# Nanobody variants against the tail terminator

Our target is the tail terminator: MSTVTLAAQAIAKAALTGVPVSSIVTNDPARFVRITRIGGPRERFLDRARILVECYGSKPSGSPDTGWSETAATTLADAFQAASSGGPWAGLWVTDWSPDSLSDYANPDYPKHARFQFTGTLFVLRS

Our starting nanobody, numbered sequentially rather than by an antibody scheme: EVQLLESGGGEVQPGGSLRLSCAASGFTFSDSSMSWYRQAPGKQREWVSVIFPNGVAFYAESVKGRFTISRDNAKNTLYLQMSSLRAEDTAVYYCAKRGLYGEGRYGYYWGQGTLVTVKP

Backbone model:
Amino acid sequence: MSTVTLAAQAIAKAALTGVPVSSIVTNDPARFVRITRIGGPRERFLDRARILVECYGSKPSGSPDTGWSETAATTLADAFQAASSGGPWAGLWVTDWSPDSLSDYANPDYPKHARFQFTGTLFVLRS
Amino acid sequence: EVQLLESGGGEVQPGGSLRLSCAASGFTFSDSSMSWYRQAPGKQREWVSVIFPNGVAFYAESVKGRFTISRDNAKNTLYLQMSSLRAEDTAVYYCAKRGLYGEGRYGYYWGQGTLVTVKP
């Protein structure tokens, strides 16, 4: 399925080697990124997809890795900002990125991980 | 505290080359993406290039094929190798690191810049 979520995953994978990126996480890896579409209008020629990006990090000791999670979030924000200068991403052309908000708080379902998350709008051409 | 110090700017003829450096401290350089921006007189600061921790790099269309961004994680240093320089490349070049919560000027921590002048 070619969707904006797949394009966002491709961008993130390009910026973060060896880090699982998906909408579903079945294991408990030390470092992973979850990307979810949370809204935004889908117009005839332009998808303005609002996405949530969550960066989860744990240390080998099993405690939260706030440093990695924070730097992963800023790395991915830079990747989305630069995405229109590359591509295509999963077969799609990204024209812009509009950042929205950032927050830092634990997810109780992942007690061993720090979580830094941000939202923004990824602007994607439709054909 | 995040500190960025650019160097390597100067005067050059069209078609010439320069290598810019940016010494970084106050954060885990090897885990961070790093960017170059530039600002020509009377113009807004524009993005030039970004390099990610894994070494993957993106470039503005205006500099693709002429500029190469690189990093040395052991030395906490960011580089920009510029070649085939043109008059329109004349600008103050800035090393940049994104602030997490929109900190810094325009959401980035900046160095003081290094001037590159390409004589017509």

Every structure and binding outcome we discuss is a computed prediction, and none is measured in an experiment.

## R98K

We begin with R98K, and the predicted verdict is a large loss. In the binder's CDR3, R98 lies against target T74, A77 and D78 and forms a salt bridge with D78. With lysine, the nanobody cannot be placed reliably on the target. Lysine keeps the charge, so this helical site probably also needs arginine's reach and its flat, hydrogen-bonding guanidinium group. The starting design remains our baseline, the best design so far.

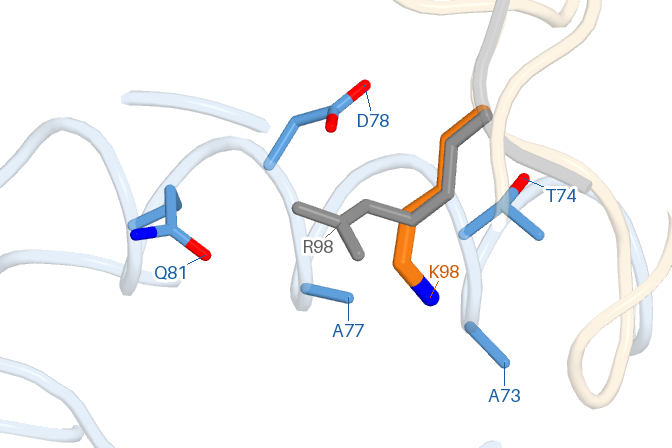
R98K laid onto the earlier pose, with the old side chain gray, the new one orange, and target A73, T74, A77, D78 and Q81 blue. In every panel, a dashed line is a polar contact in that particular model; the discussion ignores those that don't recur across predictions.

## R98V and Y101N

Next we assess R98V with Y101N, and modelled binding is weaker than the baseline's. Valine cannot make the salt bridge to target D78, and asparagine may be too short to reach target D104, the hydrogen-bond partner of binder Y101. No trustworthy complex emerges, and we cannot divide the blame. We keep neither mutation.

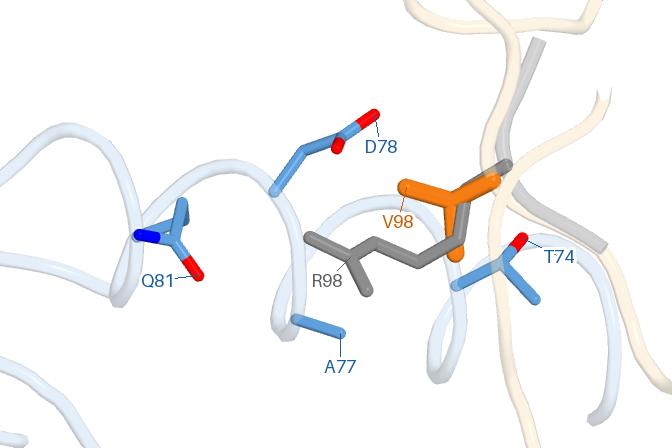
R98V, with target T74, A77, D78 and Q81.

## L100S

In predicted binding, L100S underperforms the baseline by a wide margin. This CDR3 leucine rests on target E70, L102 and F116, a partly hydrophobic patch where helix meets strand. The serine variant has no dependable placement. A small polar side chain presumably fails to cover that surface, so leucine stays.

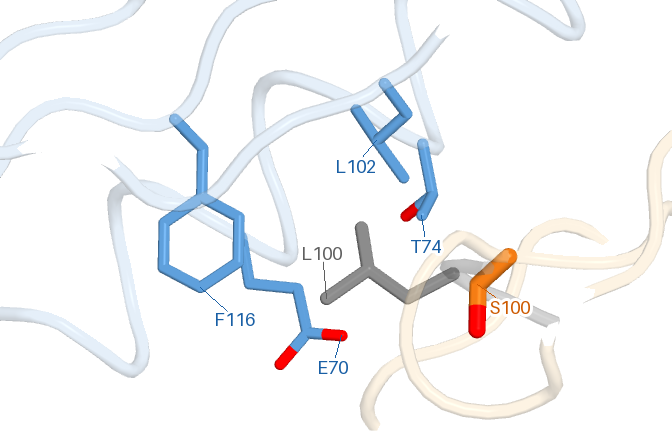
L100S, with target E70, T74, L102 and F116.

## Y108A

The Y108A mutation compromises predicted affinity. Y108, also in CDR3, hydrogen-bonds to target D78, the same aspartate that binder R98 engages. Alanine lacks both the hydroxyl and the ring that positions it, which likely explains the loss, although the variant's geometry is uncertain. We retain tyrosine.

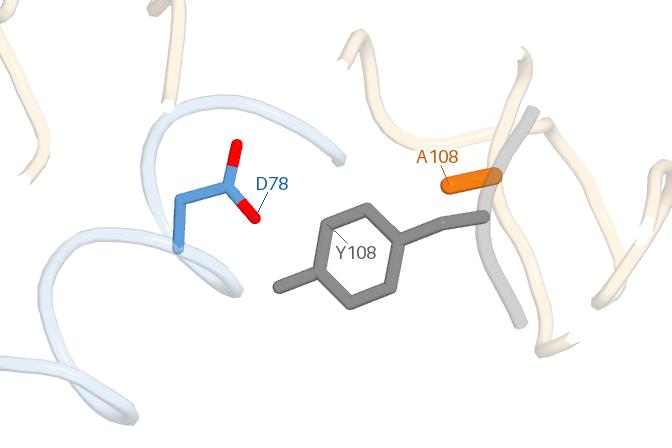
Y108A, with target D78.

## N54D and R98S

Together, N54D and R98S leave the nanobody a much weaker predicted binder. In CDR2, N54 hydrogen-bonds to target T17 and the backbone of target A14. Aspartate gives up the amide's ability to donate hydrogen bonds, while serine at 98 gives up the salt bridge to target D78. Either could be responsible, and we have no reliable arrangement to inspect. The baseline stands.

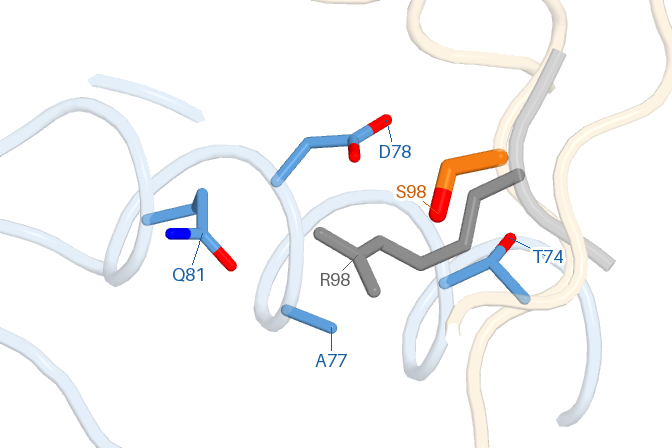
R98S laid onto the earlier pose, with target T74, A77, D78 and Q81.

## N54Q

On this prediction, N54Q would make binding far weaker. Glutamine offers the same amide on a side chain one carbon longer, yet the complex is no longer well defined. We can infer that the hydrogen bonds to target A14 and T17 depend on exactly where that amide sits. Asparagine stays.

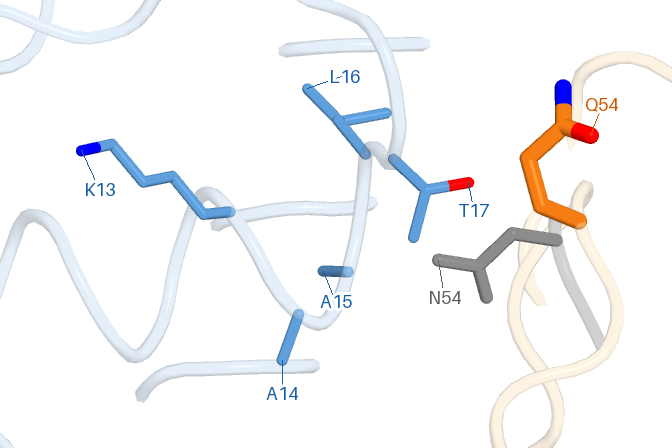
N54Q, with target K13, A14, A15, L16 and T17.

## D31Y

Now we take D31Y, and the computed verdict is a loss. D31, in CDR1, only grazes target T71 and T75, and the tyrosine variant finds no clear docking position. Such light contacts do not explain the result. We continue with aspartate.

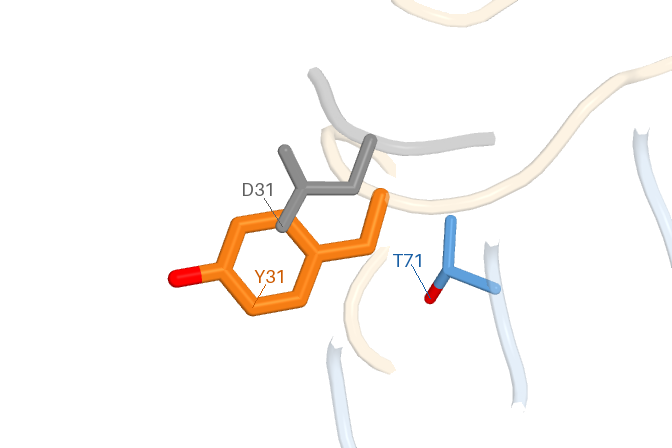
D31Y, with target T71.

## G102S

This step assesses G102S, and its predicted binding is far stronger than the baseline's. The CDR3 glycine has no consistent contact with the target, whereas serine hydrogen-bonds to target E70 through both backbone and side chain.

Notice that the neighbours change too. Binder Y101 gains a backbone hydrogen bond to E70 and settles against target F116, while binder L100 loses its contact with F116. Serine plausibly steadies a flexible loop in a shape that presents hydrogen-bond donors to the glutamate. This variant becomes our baseline.

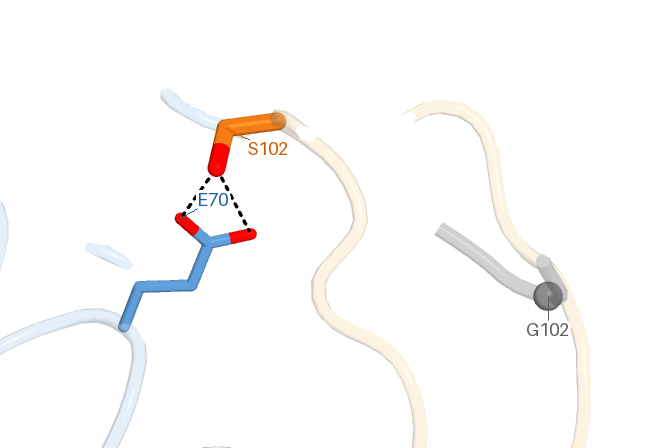
G102S, with the old binder laid onto the new pose beside target E70.

## F52V

The F52V variant outperforms that new baseline in modelled binding. In CDR2, F52 leans on target A15, D78 and A79. Valine keeps A15 and trades the others for target T75, which binder P53 now touches as well. A compact hydrophobic side chain may let the loop sit more snugly against the helix. We carry F52V forward with G102S.

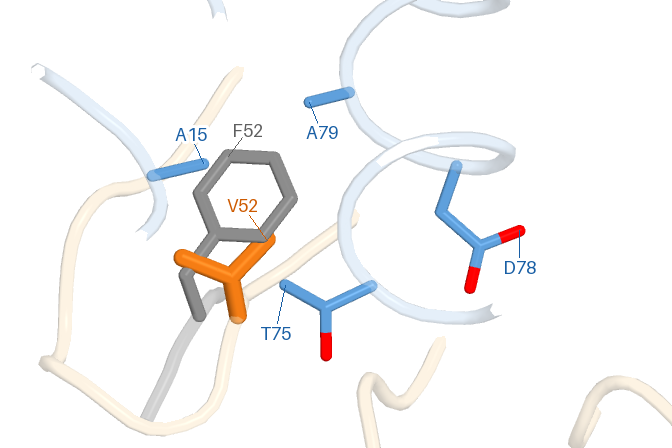
F52V, with target A15, T75, D78 and A79.

## V50T and F58L

Combining V50T and F58L severely compromises expected affinity. Both sit in CDR2, where V50 just brushes target D78 and A82, and F58 presses against target A82 and W89. Threonine adds polarity at a similar size, and leucine removes an aromatic ring beside a tryptophan. The new placement is unreliable, and this step cannot separate the two effects. We set both aside.

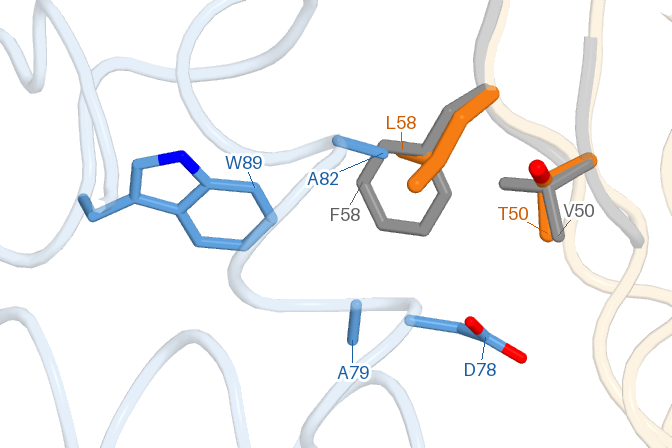
F58L and V50T laid onto the earlier pose, with target D78, A79, A82 and W89.

## L100N

L100N leaves us with a much weaker binder in the prediction. In the current baseline, L100 packs only against target E70, so a polar replacement might seem reasonable. Yet asparagine, like serine earlier, yields no convincing complex. Leucine's nonpolar bulk probably matters, perhaps by covering the glutamate's carbon chain or supporting CDR3. We keep it.

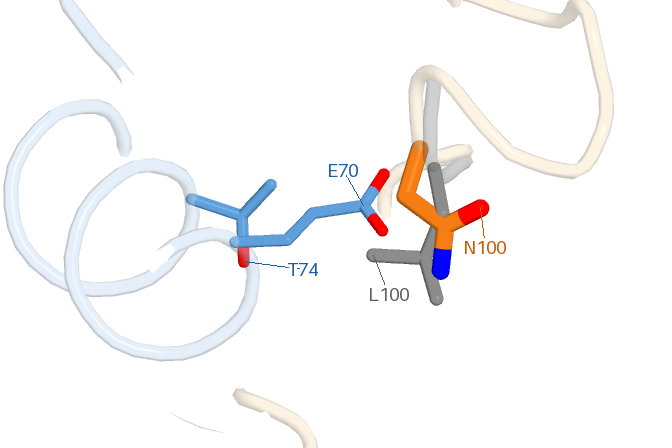
L100N, with target E70 and T74.

## S32Y and Y59L

As computed, S32Y with Y59L would make binding stronger. In CDR1, S32 has no lasting target contact, while the larger tyrosine reaches target T71. In CDR2, position 59 hydrogen-bonds to target S85 through its backbone, and leucine preserves that bond.

Elsewhere in the binder, framework Y37 gains a hydrogen bond to target Q81, framework K64 gains packing against target S85, and S33 loses its hydrogen bond to target D78. The added contacts may outweigh that loss, but we cannot credit either mutation alone. Both join the baseline.

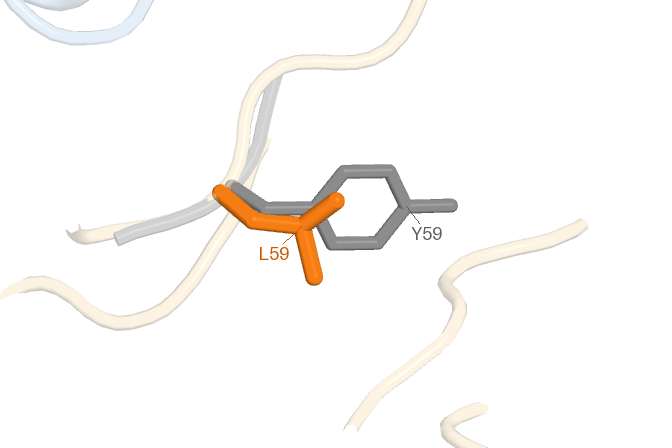
Y59L, with no target residue close enough to be drawn.

## F58L

Here is F58L on its own, and the predicted verdict is a heavy loss. Binder F58 nestles against target A82, G86 and W89, and with leucine the binding mode becomes uncertain. Hydrophobicity alone seems insufficient where a broad aromatic face can meet the tryptophan. F58L could therefore account for the earlier loss with V50T, though that does not show threonine to be harmless. Phenylalanine stays.

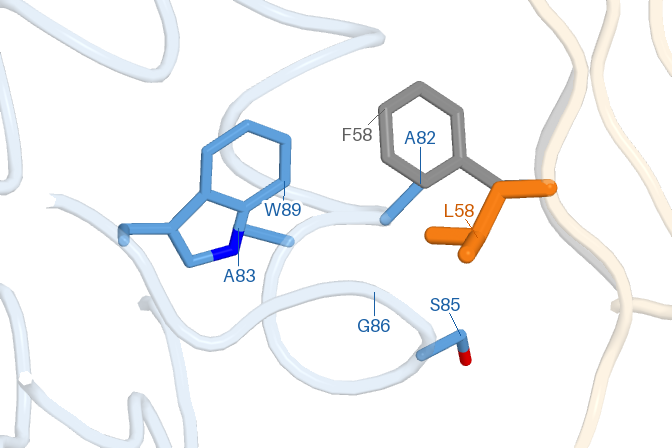
F58L laid onto the earlier pose, with target A82, A83, S85, G86 and W89.

## S33Y and V50N

We turn to S33Y with V50N, whose modelled binding is far weaker than the baseline's. The small CDR1 serine sits against target D78, and binder V50 lightly touches D78 and target A82. Tyrosine may crowd the aspartate, or asparagine may disturb nonpolar packing. With paired mutations and no credible structure, both remain guesses. Neither mutation goes forward.

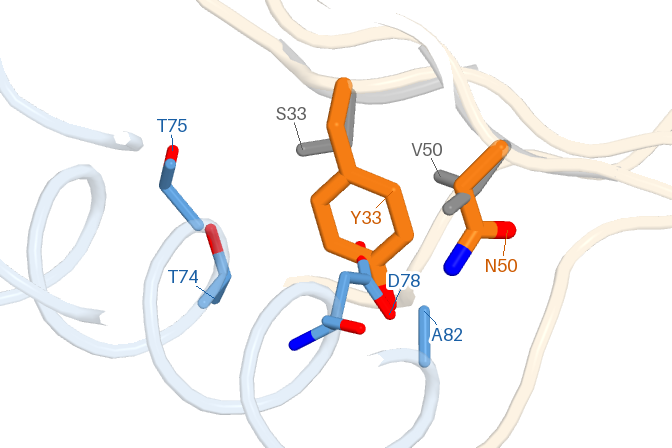
S33Y and V50N laid onto the earlier pose, with target T74, T75, D78 and A82.

## V50D and G99S

The variant with V50D and G99S greatly underperforms the baseline in predicted binding. Binder V50 skims target D78 and A82, and G99, in CDR3, skims target T74. Aspartate would bring a negative charge near D78, while serine could restrict a backbone shape that glycine permits. The complex is too uncertain to tell us which matters, and the baseline is unchanged.

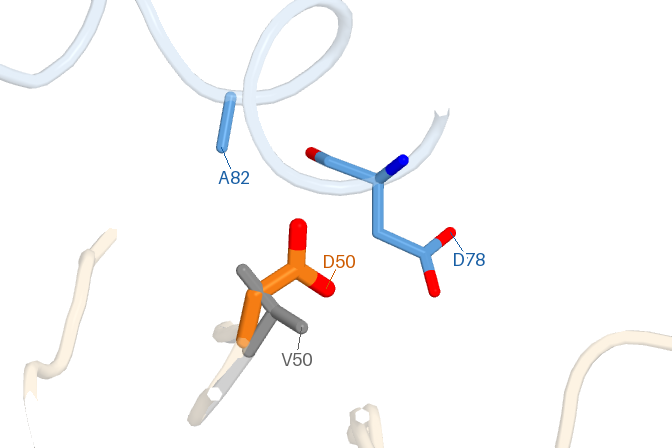
V50D laid onto the earlier pose, with target D78 and A82.

## The final design and what this target wants

The best design overall carries S32Y, F52V, Y59L and G102S. Its predicted binding is far better than the starting nanobody's, and its interface is modelled with confidence.

Its sequence is: EVQLLESGGGEVQPGGSLRLSCAASGFTFSDYSMSWYRQAPGKQREWVSVIVPNGVAFLAESVKGRFTISRDNAKNTLYLQMSSLRAEDTAVYYCAKRGLYSEGRYGYYWGQGTLVTVKP

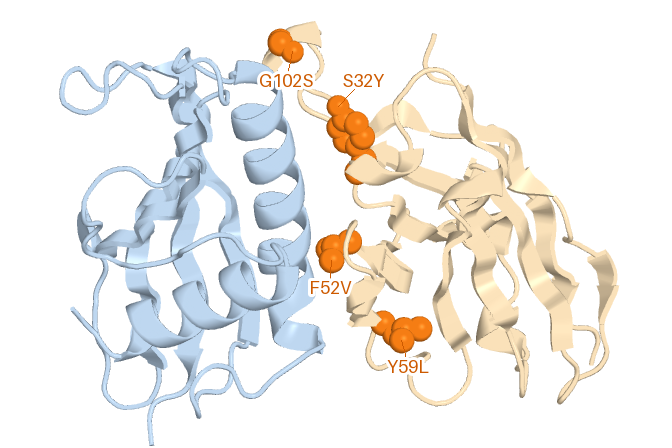
The whole final complex, with the target pale blue, the binder pale orange, and side chains that differ from the start as orange spheres.

So what do we take away? The predictions favor a binder that engages two acidic target residues, D78 and E70. For D78, they favor arginine at binder position 98 and a hydrogen-bonding tyrosine at 108. For E70, they favor leucine at 100 and serine at 102, with backbone hydrogen bonds from 101 and 102. In that arrangement, binder Y101 lies against target L102, D104 and F116.

In CDR2, the predictions favor compact valine at 52 beside target T75, asparagine's short amide at 54 for target A14, A15 and T17, and an aromatic ring at 58 against target A82, G86 and W89. The binder's framework extends the interface, with Y37 at target Q81, W47 at target A82 and S85, and K64 also at S85. Binder Y32 and L59 are supported only as a pair.

The predictions disfavor small polar residues at 100, alanine at 108 and tyrosine at 31. Polar replacements at 50 also fare badly, although always alongside another mutation. Above all, be wary of substitutions that merely look conservative: R98K, N54Q and F58L preserve charge, amide chemistry and hydrophobicity respectively, yet each sharply weakens predicted binding.